# Side chain replacements in a minibinder against Hpr

A tryptophan on one of the target's helices meets three binder side chains at once: two glutamines and a leucine. It belongs to the MarR-type helix-turn-helix domain of Hpr, a transcriptional regulator from Bacillus licheniformis, here paired with a two-helix minibinder of 63 residues. Every structure and outcome below is computed, and none has been measured.

The target sequence is: ALLFSQRMAQLSKALWKSIEKDWQQWIKPYDLNINEHHILWIAYQLNGASISEIAKFGVMHVSTAFNFSKKLEERGYLEFSKKLNDKRNTYIQLTPKGEEVFLKILESYDPTRNAVLKGAQPLHQLYGKFPEIVEMMSIIRHIYG

The starting binder is: HSEDDEDLSVEEIMERGEEYFANQAEQLLKVADKKGASKEEKMGIVLTQLVQMLGFEAFIKNQ

Predicted complex (target, then binder):
């Protein structure tokens, strides 16, 4: 138990660096940064989103969410609509061009390049096997549910 | 007027976030399945979403 906790701390640092590297390389051909891509994903998955929702799910400040959304609008990927006189409740939706690029990016995902498993290697070696995917999702929901 | 997103409890936001990140993992797993991904490659997807969830949780708790 104690050794597992220490290994999880080491894995967290390694996994974070691996996630950033994998994510940036995945989206690089589309001239997007991670925040911009995350905005597209949030808007896609929620079928439109407020700037407040983008900030929360995208783990960014409201001003950052707004500024990157404006850049995406300039590229034709999304459009703004407003609820009356409330910037935090400013609503964005993907344009057809934005939805098309998002789906193209999603289909381009290459699972063979995932370096996260290298960062998880100490945990794998200690316990022999990773949990089954269903077990991992259950653990996630249990811990955070 | 104050009943919008600002009225959601931290627990409600956490619940929505957990579902959101789990659904992202499912989307990636579907693409990976089409490409014949190994069990280990699929595990990497789930671990990635777990780390994202941890970052989200820390972010929300510090607001």
């Amino acid at each position: 138990a104690l050794l597992f906790s220490q290994r999880m701390a080491q894995l967290s640092k390694a996994l974070w660096k691996s996630i950033e590297k994998d994510w940036q390389q995945w989206i690089k051909p589309y001239d997007l940064n991670i925040n911009e891509h995350h905005i597209l994903w949030i808007a896609y998955q929620l079928n439109g989103a407020s700037i407040s929702e983008i900030a929360k799910f995208g783990v960014m400040h409201v001003s950052t969410a707004f500024n990157f959304s404006k850049k995406l609008e300039e590229r034709g990927y999304l459009e703004f609509s407003k609820k009356l006189n409330d910037k935090r409740n400013t609503y964005i939706q993907l344009t057809p061009k934005g939805e098309e690029v998002f789906l193209k990016i999603l289909e381009s995902y290459d699972p063979t390049r995932n370096a996260v498993l290298k960062g998880a290697q100490p945990l794998h070696q200690l316990y022999g096997k990773f949990p089954e995917i269903v077990e991992m999702m259950s653990i996630i929901r249990h811990i955070y549910g | 007027h104050s009943e919008d997103d600002e009225d959601l409890s931290v627990e409600e936001i956490m619940e929505r976030g957990e579902e959101y990140f789990a659904n992202q993992a499912e989307q990636l797993l579907k693409v990976a399945d089409k490409k014949g991904a190994s069990k280990e490659e699929k595990m990497g997807i789930v671990l990635t979403q777990l780390v994202q969830m941890l970052g989200f949780e820390a972010f929300i708790k510090n607001q």

That tryptophan is target W41. Each candidate makes its replacements in the parent sequence, meaning the best binder so far, and is judged against it.

1. Binder F59, on the second helix, rests against target V59 and M60. What does F59Y do to the interaction? Nothing notable is predicted, and the parent sequence stays. The tyrosine keeps the contact with target V59 and hydrogen bonds to the backbone of M60, apparently an even trade of nonpolar contact for a polar one.

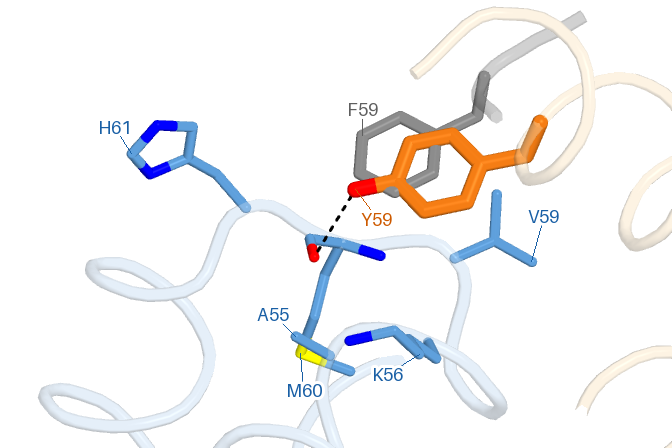
F59Y beside target V59 and M60, with the old side chain in gray, the new one in orange and target residues in blue. These views use one predicted model apiece and draw its polar contacts as dashes; the discussion ignores those that don't recur across predictions.

2. On the first helix, binder N23 only grazes target Q45. Would you expect N23H to help the binder engage? No, modelled engagement seems unaffected, so N23 remains. The ring makes fuller contact with Q45, but the hydrogen bond from binder Y20 to target H38 disappears, and such gains and losses may cancel.

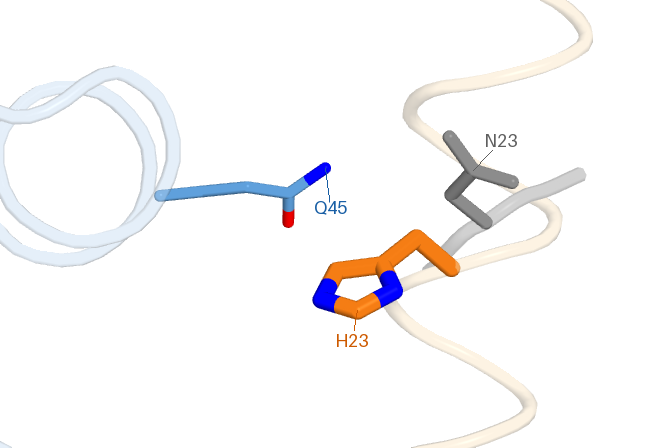
N23H next to target Q45.

3. Binder G44, in the second helix, lies just within reach of target N114, V116 and L117. Would the G44S variant bind less well than the parent sequence? No, it is predicted to bind about as well, and it is not carried forward. Serine touches N114 and L117 and forms hydrogen bonds with both. There seems to be room for a small side chain, though little reward for it.

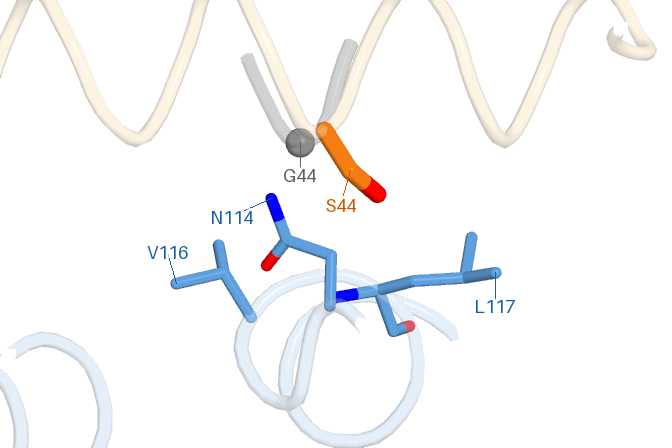
G44S among target N114, V116 and L117.

4. Binder E41 leans on P111 and T112 in a target loop. In deciding what to keep, should we expect E41L to bind worse? No, it should bind about the same, which leaves the parent sequence in place. Leucine meets the same residues, suggesting that this contact uses the carbon portion of the side chain and does not need its charge.

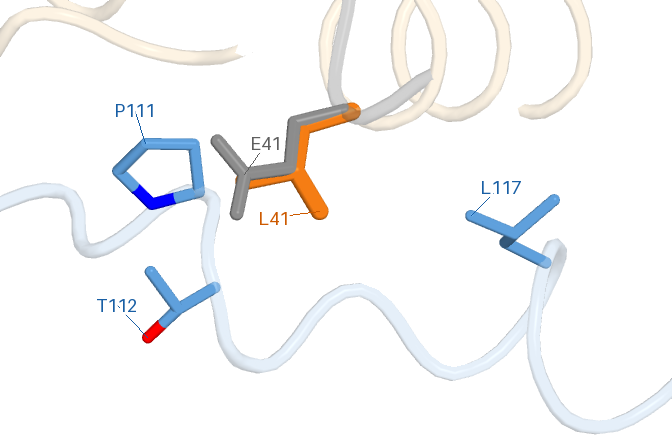
E41L near target P111, T112 and L117, with the old binder laid onto the new pose.

5. Binder F56, on the second helix, nestles against target K56, F57 and V59. Is the F56K variant a stronger binder? No, it is predicted to be far weaker and is dropped. The new lysine still touches target V59 and hydrogen bonds to target N35, H38 and the backbone of G58. However, the pose shifts, binder I13 leaves target K56, and binder R16 loses its salt bridge to target E53. The likely lesson is that polar bonds cannot repay the loss of an aromatic ring here, especially with a positive charge already on the target nearby.

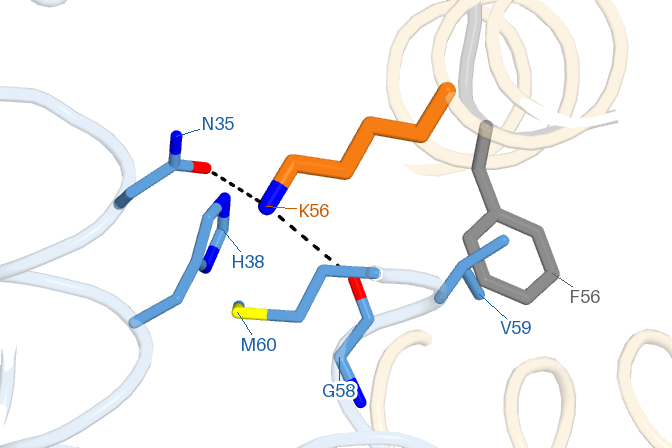
F56K with target N35, H38, G58 and V59, the old binder overlaid on the new pose.

6. Binder L54 makes only glancing contact with target Y144. Should L54Y be avoided? Not necessarily: it is computed to be neutral, though it is not adopted. The larger ring reaches target I140 and Y144 and hydrogen bonds to the latter's backbone. Meanwhile binder F56 loses touch with target V59, which may offset the gain.

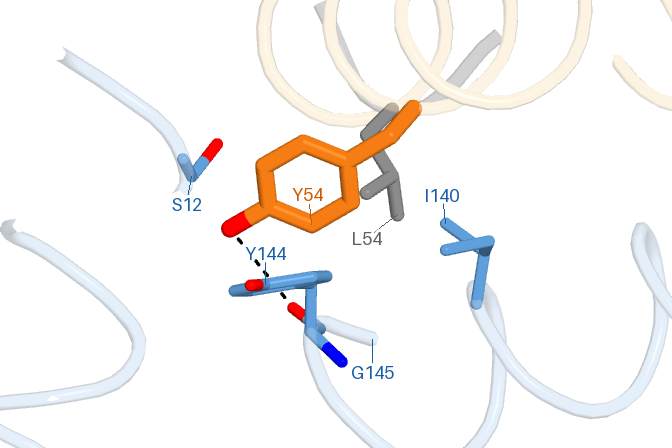
L54Y alongside target I140 and Y144.

7. Binder E15, in the first helix, has no consistent partner on the target. What does the charge reversal E15K do to the interaction? The modelled interaction holds, and E15 stays. Lysine merely brushes target Y144, so the position is probably too peripheral for either charge to matter much.

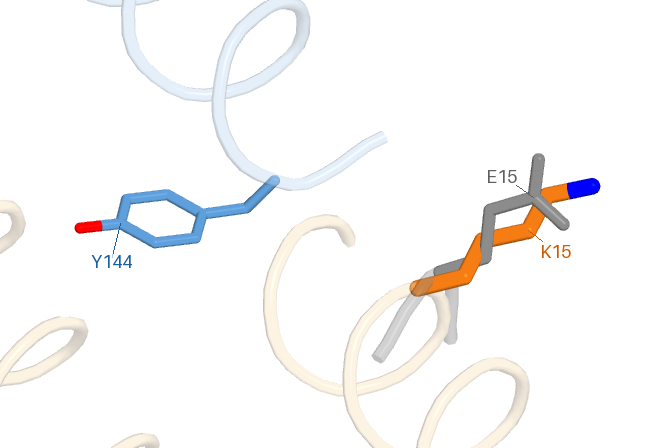
E15K and target Y144.

8. Binder Q24 lies against target W41, while binder K35 hydrogen bonds to the target backbone at E107 and Y109. Would you expect Q24F+K35Q to help? No, predicted engagement is about the same, and neither replacement is kept. Phenylalanine contacts target W23 as well as W41. Glutamine keeps the Y109 bond and touches target P111 but gives up the E107 bond. Both replacements could be neutral, or one could mask the other.

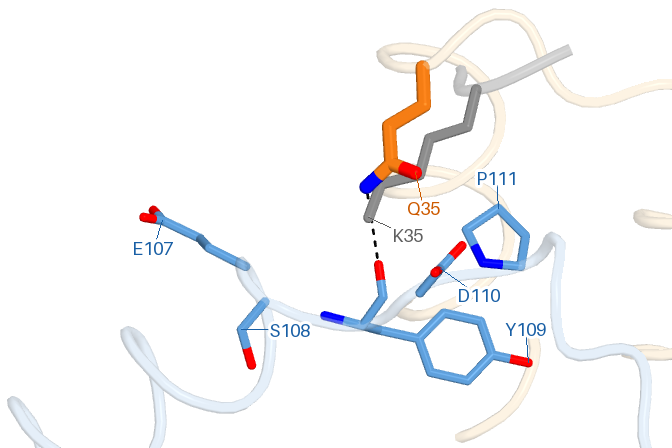
K35Q beside target E107, Y109 and P111.

9. Q24N shortens the binder glutamine that touches target W41 by one carbon. Would this variant bind less well than the parent sequence? No, it is predicted to bind better, and it becomes the new parent sequence. Asparagine stays against W41 and adds hydrogen bonds to both W41 and target Q45. The shorter side chain probably places its amide more favorably, with less flexibility to lose on binding.

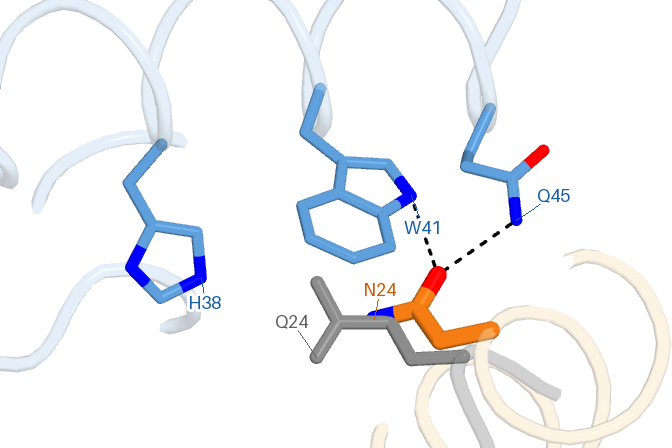
Q24N with target H38, W41 and Q45.

10. Binder Y20 hydrogen bonds to target H38 and sets its ring against target I42, Q45 and F57. Should Y20F, which removes the hydroxyl, bind worse? No, the prediction is about the same, and tyrosine is retained. Phenylalanine keeps I42 and Q45 while losing H38 and F57, which suggests that the hydroxyl's bond is dispensable.

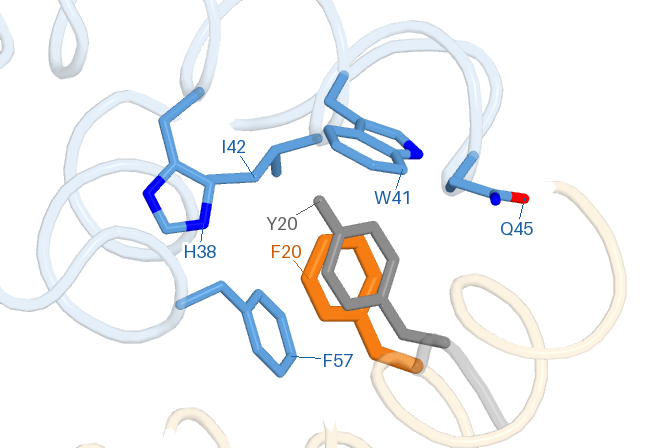
Y20F among target H38, I42, Q45 and F57.

11. Its neighbor, binder E19, makes no lasting contact with the target. Is the E19K variant a stronger binder? No, it is computed to be equivalent, so the parent sequence stands. Lysine finds no steady partner either, as one might expect of a position outside the interface.

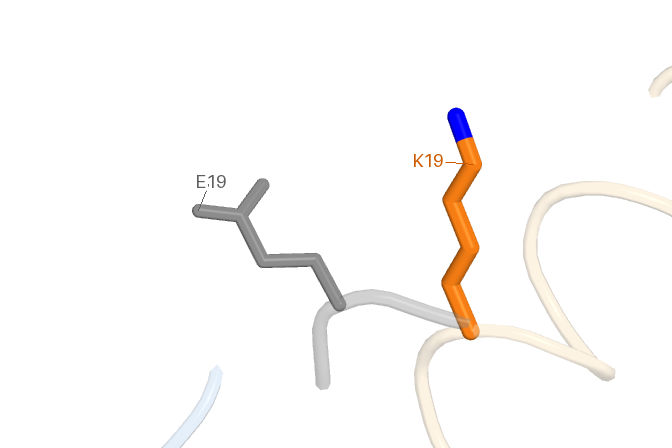
E19K, with no target residue close enough to be drawn.

12. In the current parent sequence, binder Q52 on the second helix touches target I19. Should Q52H be avoided? No, it gives predicted binding a slight boost and is carried forward. Histidine exchanges I19 for target W16 and W23. A flat ring plausibly suits these tryptophans a little better than a flexible amide does.

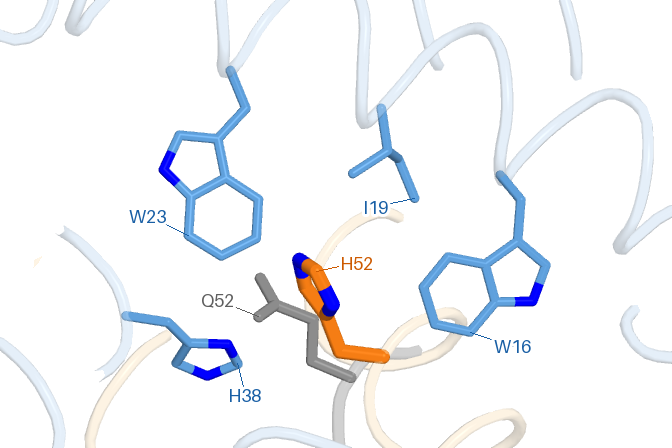
Q52H with target W16, I19 and W23.

13. Binder K34 forms a salt bridge with target E107, and binder G55 scarcely reaches target W16. What does K34R+G55R do to the interaction? Nothing notable in the prediction, and the pair is set aside. R34 preserves the salt bridge and R55 lies against W16. Binder I13 also loses contact with target K56, so the changes may simply balance.

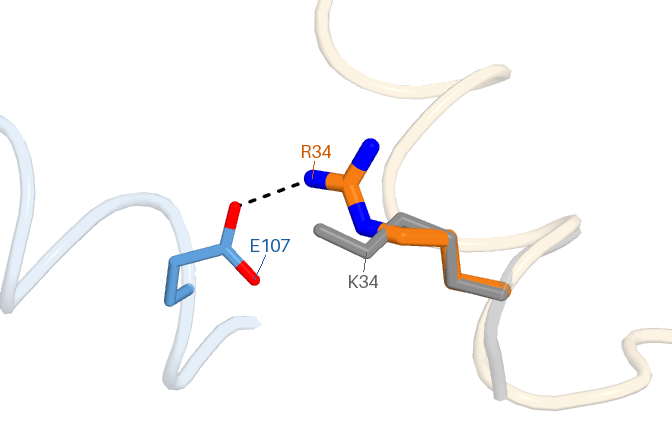
K34R opposite target E107.

14. Binder D5, in the opening loop, hydrogen bonds to target S50 but sits against the like charge of target E53, while binder G55 still only skims target W16. Would you expect D5I+G55R to help the binder engage? Yes, it is predicted to help, and this becomes the parent sequence. Isoleucine contacts target S52, E53, K56 and F57, and arginine rests on W16. Binder E6 also gains a hydrogen bond to S52 and a salt bridge to K56. Relief of charge repulsion and a better seated loop could explain the gain, but this candidate does not separate the two replacements.

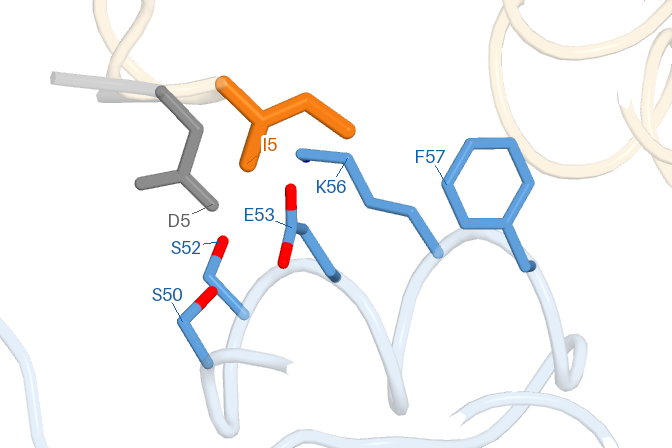
D5I among target S50, S52, E53, K56 and F57.

15. Neither binder L29 nor binder L54 now touches the target consistently. Would L29Y+L54W bind less well than the parent sequence? No, about as well by prediction, and both leucines stay. Tyrosine reaches target I133, while tryptophan meets target F4, M8 and I143 and hydrogen bonds to Y144. Binder T48 loses its bond to target N114, but the contacts do not clearly explain why so much added packing brings no benefit.

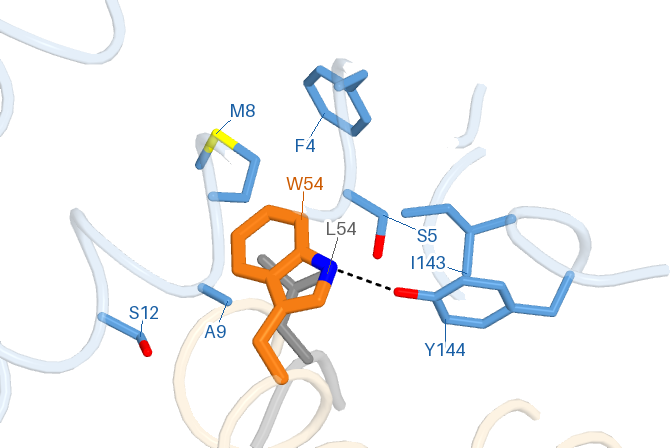
L54W with target F4, M8, I143 and Y144.

16. Binder R55 rests on target W16. Should trimming it with R55A make binding worse? No, the expected binding is about the same, and the parent sequence keeps its arginine. Alanine leaves W16 and only brushes target V59. Together with candidate 13, this suggests that the arginine's contact contributes little.

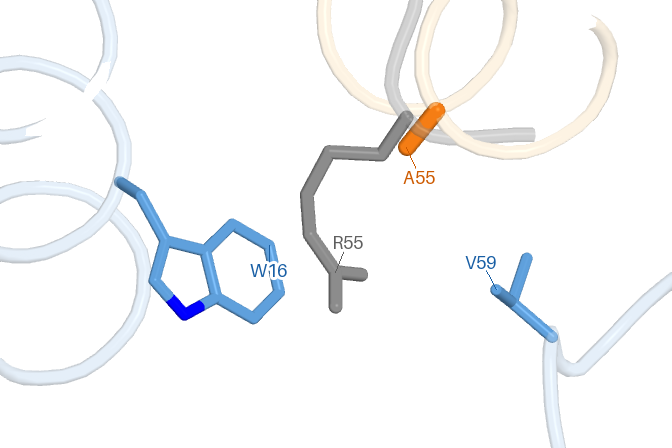
R55A near target W16 and V59.

17. Binder I5 sits against target S52, E53, K56 and F57, whereas binder E18 has no regular target contact. Is I5D+E18M a stronger binder? No, it is predicted to be equivalent and is not kept. The pose shifts and methionine reaches target H142. Aspartate again lies near E53, but takes over the bonds to S52 and K56 that binder E6 loses. Either change might compensate for the missing isoleucine, so I5 cannot be called essential.

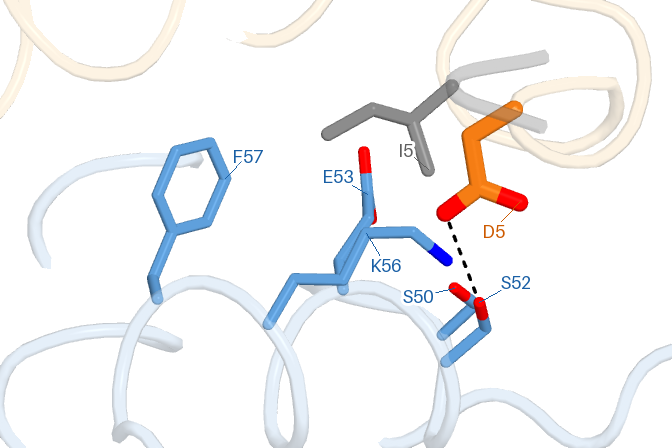
I5D beside target S52, E53 and K56.

The best design overall is candidate 14, which carries D5I+Q24N+Q52H+G55R relative to the start. It is predicted to bind far better than the starting binder, and its interface is modelled with confidence.

Its sequence is: HSEDIEDLSVEEIMERGEEYFANNAEQLLKVADKKGASKEEKMGIVLTQLVHMLRFEAFIKNQ

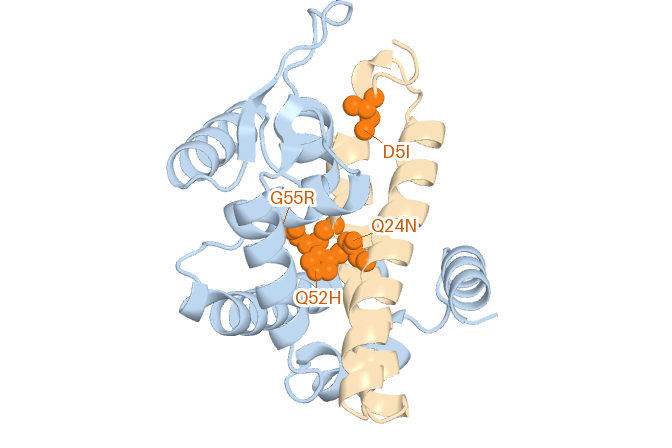
The whole final complex, with the target in pale blue, the binder in pale orange and the side chains that differ from the start as orange spheres.

So what does this target want from a binder? Along the first helix, the predictions favor a short amide at position 24, able to hydrogen bond to target W41 and Q45. At position 20, either tyrosine or phenylalanine serves against target I42 and Q45. Along the second helix, they favor keeping phenylalanine at 56 against target K56 and F57, and slightly prefer histidine at 52 beside target W16 and W23. Isoleucine at binder position 5 with arginine at 55 is a favorable pairing, although alanine does as well at 55, and aspartate is tolerated at 5 when methionine occupies 18.

The clearest thing to avoid is lysine in place of the ring at binder position 56. Charge reversals at binder positions 15 and 19 and larger aromatics at 29 and 54 bring no predicted gain. The predictions favor side chains that fit the helical surface around the target's tryptophans and F57 over those that simply add contacts.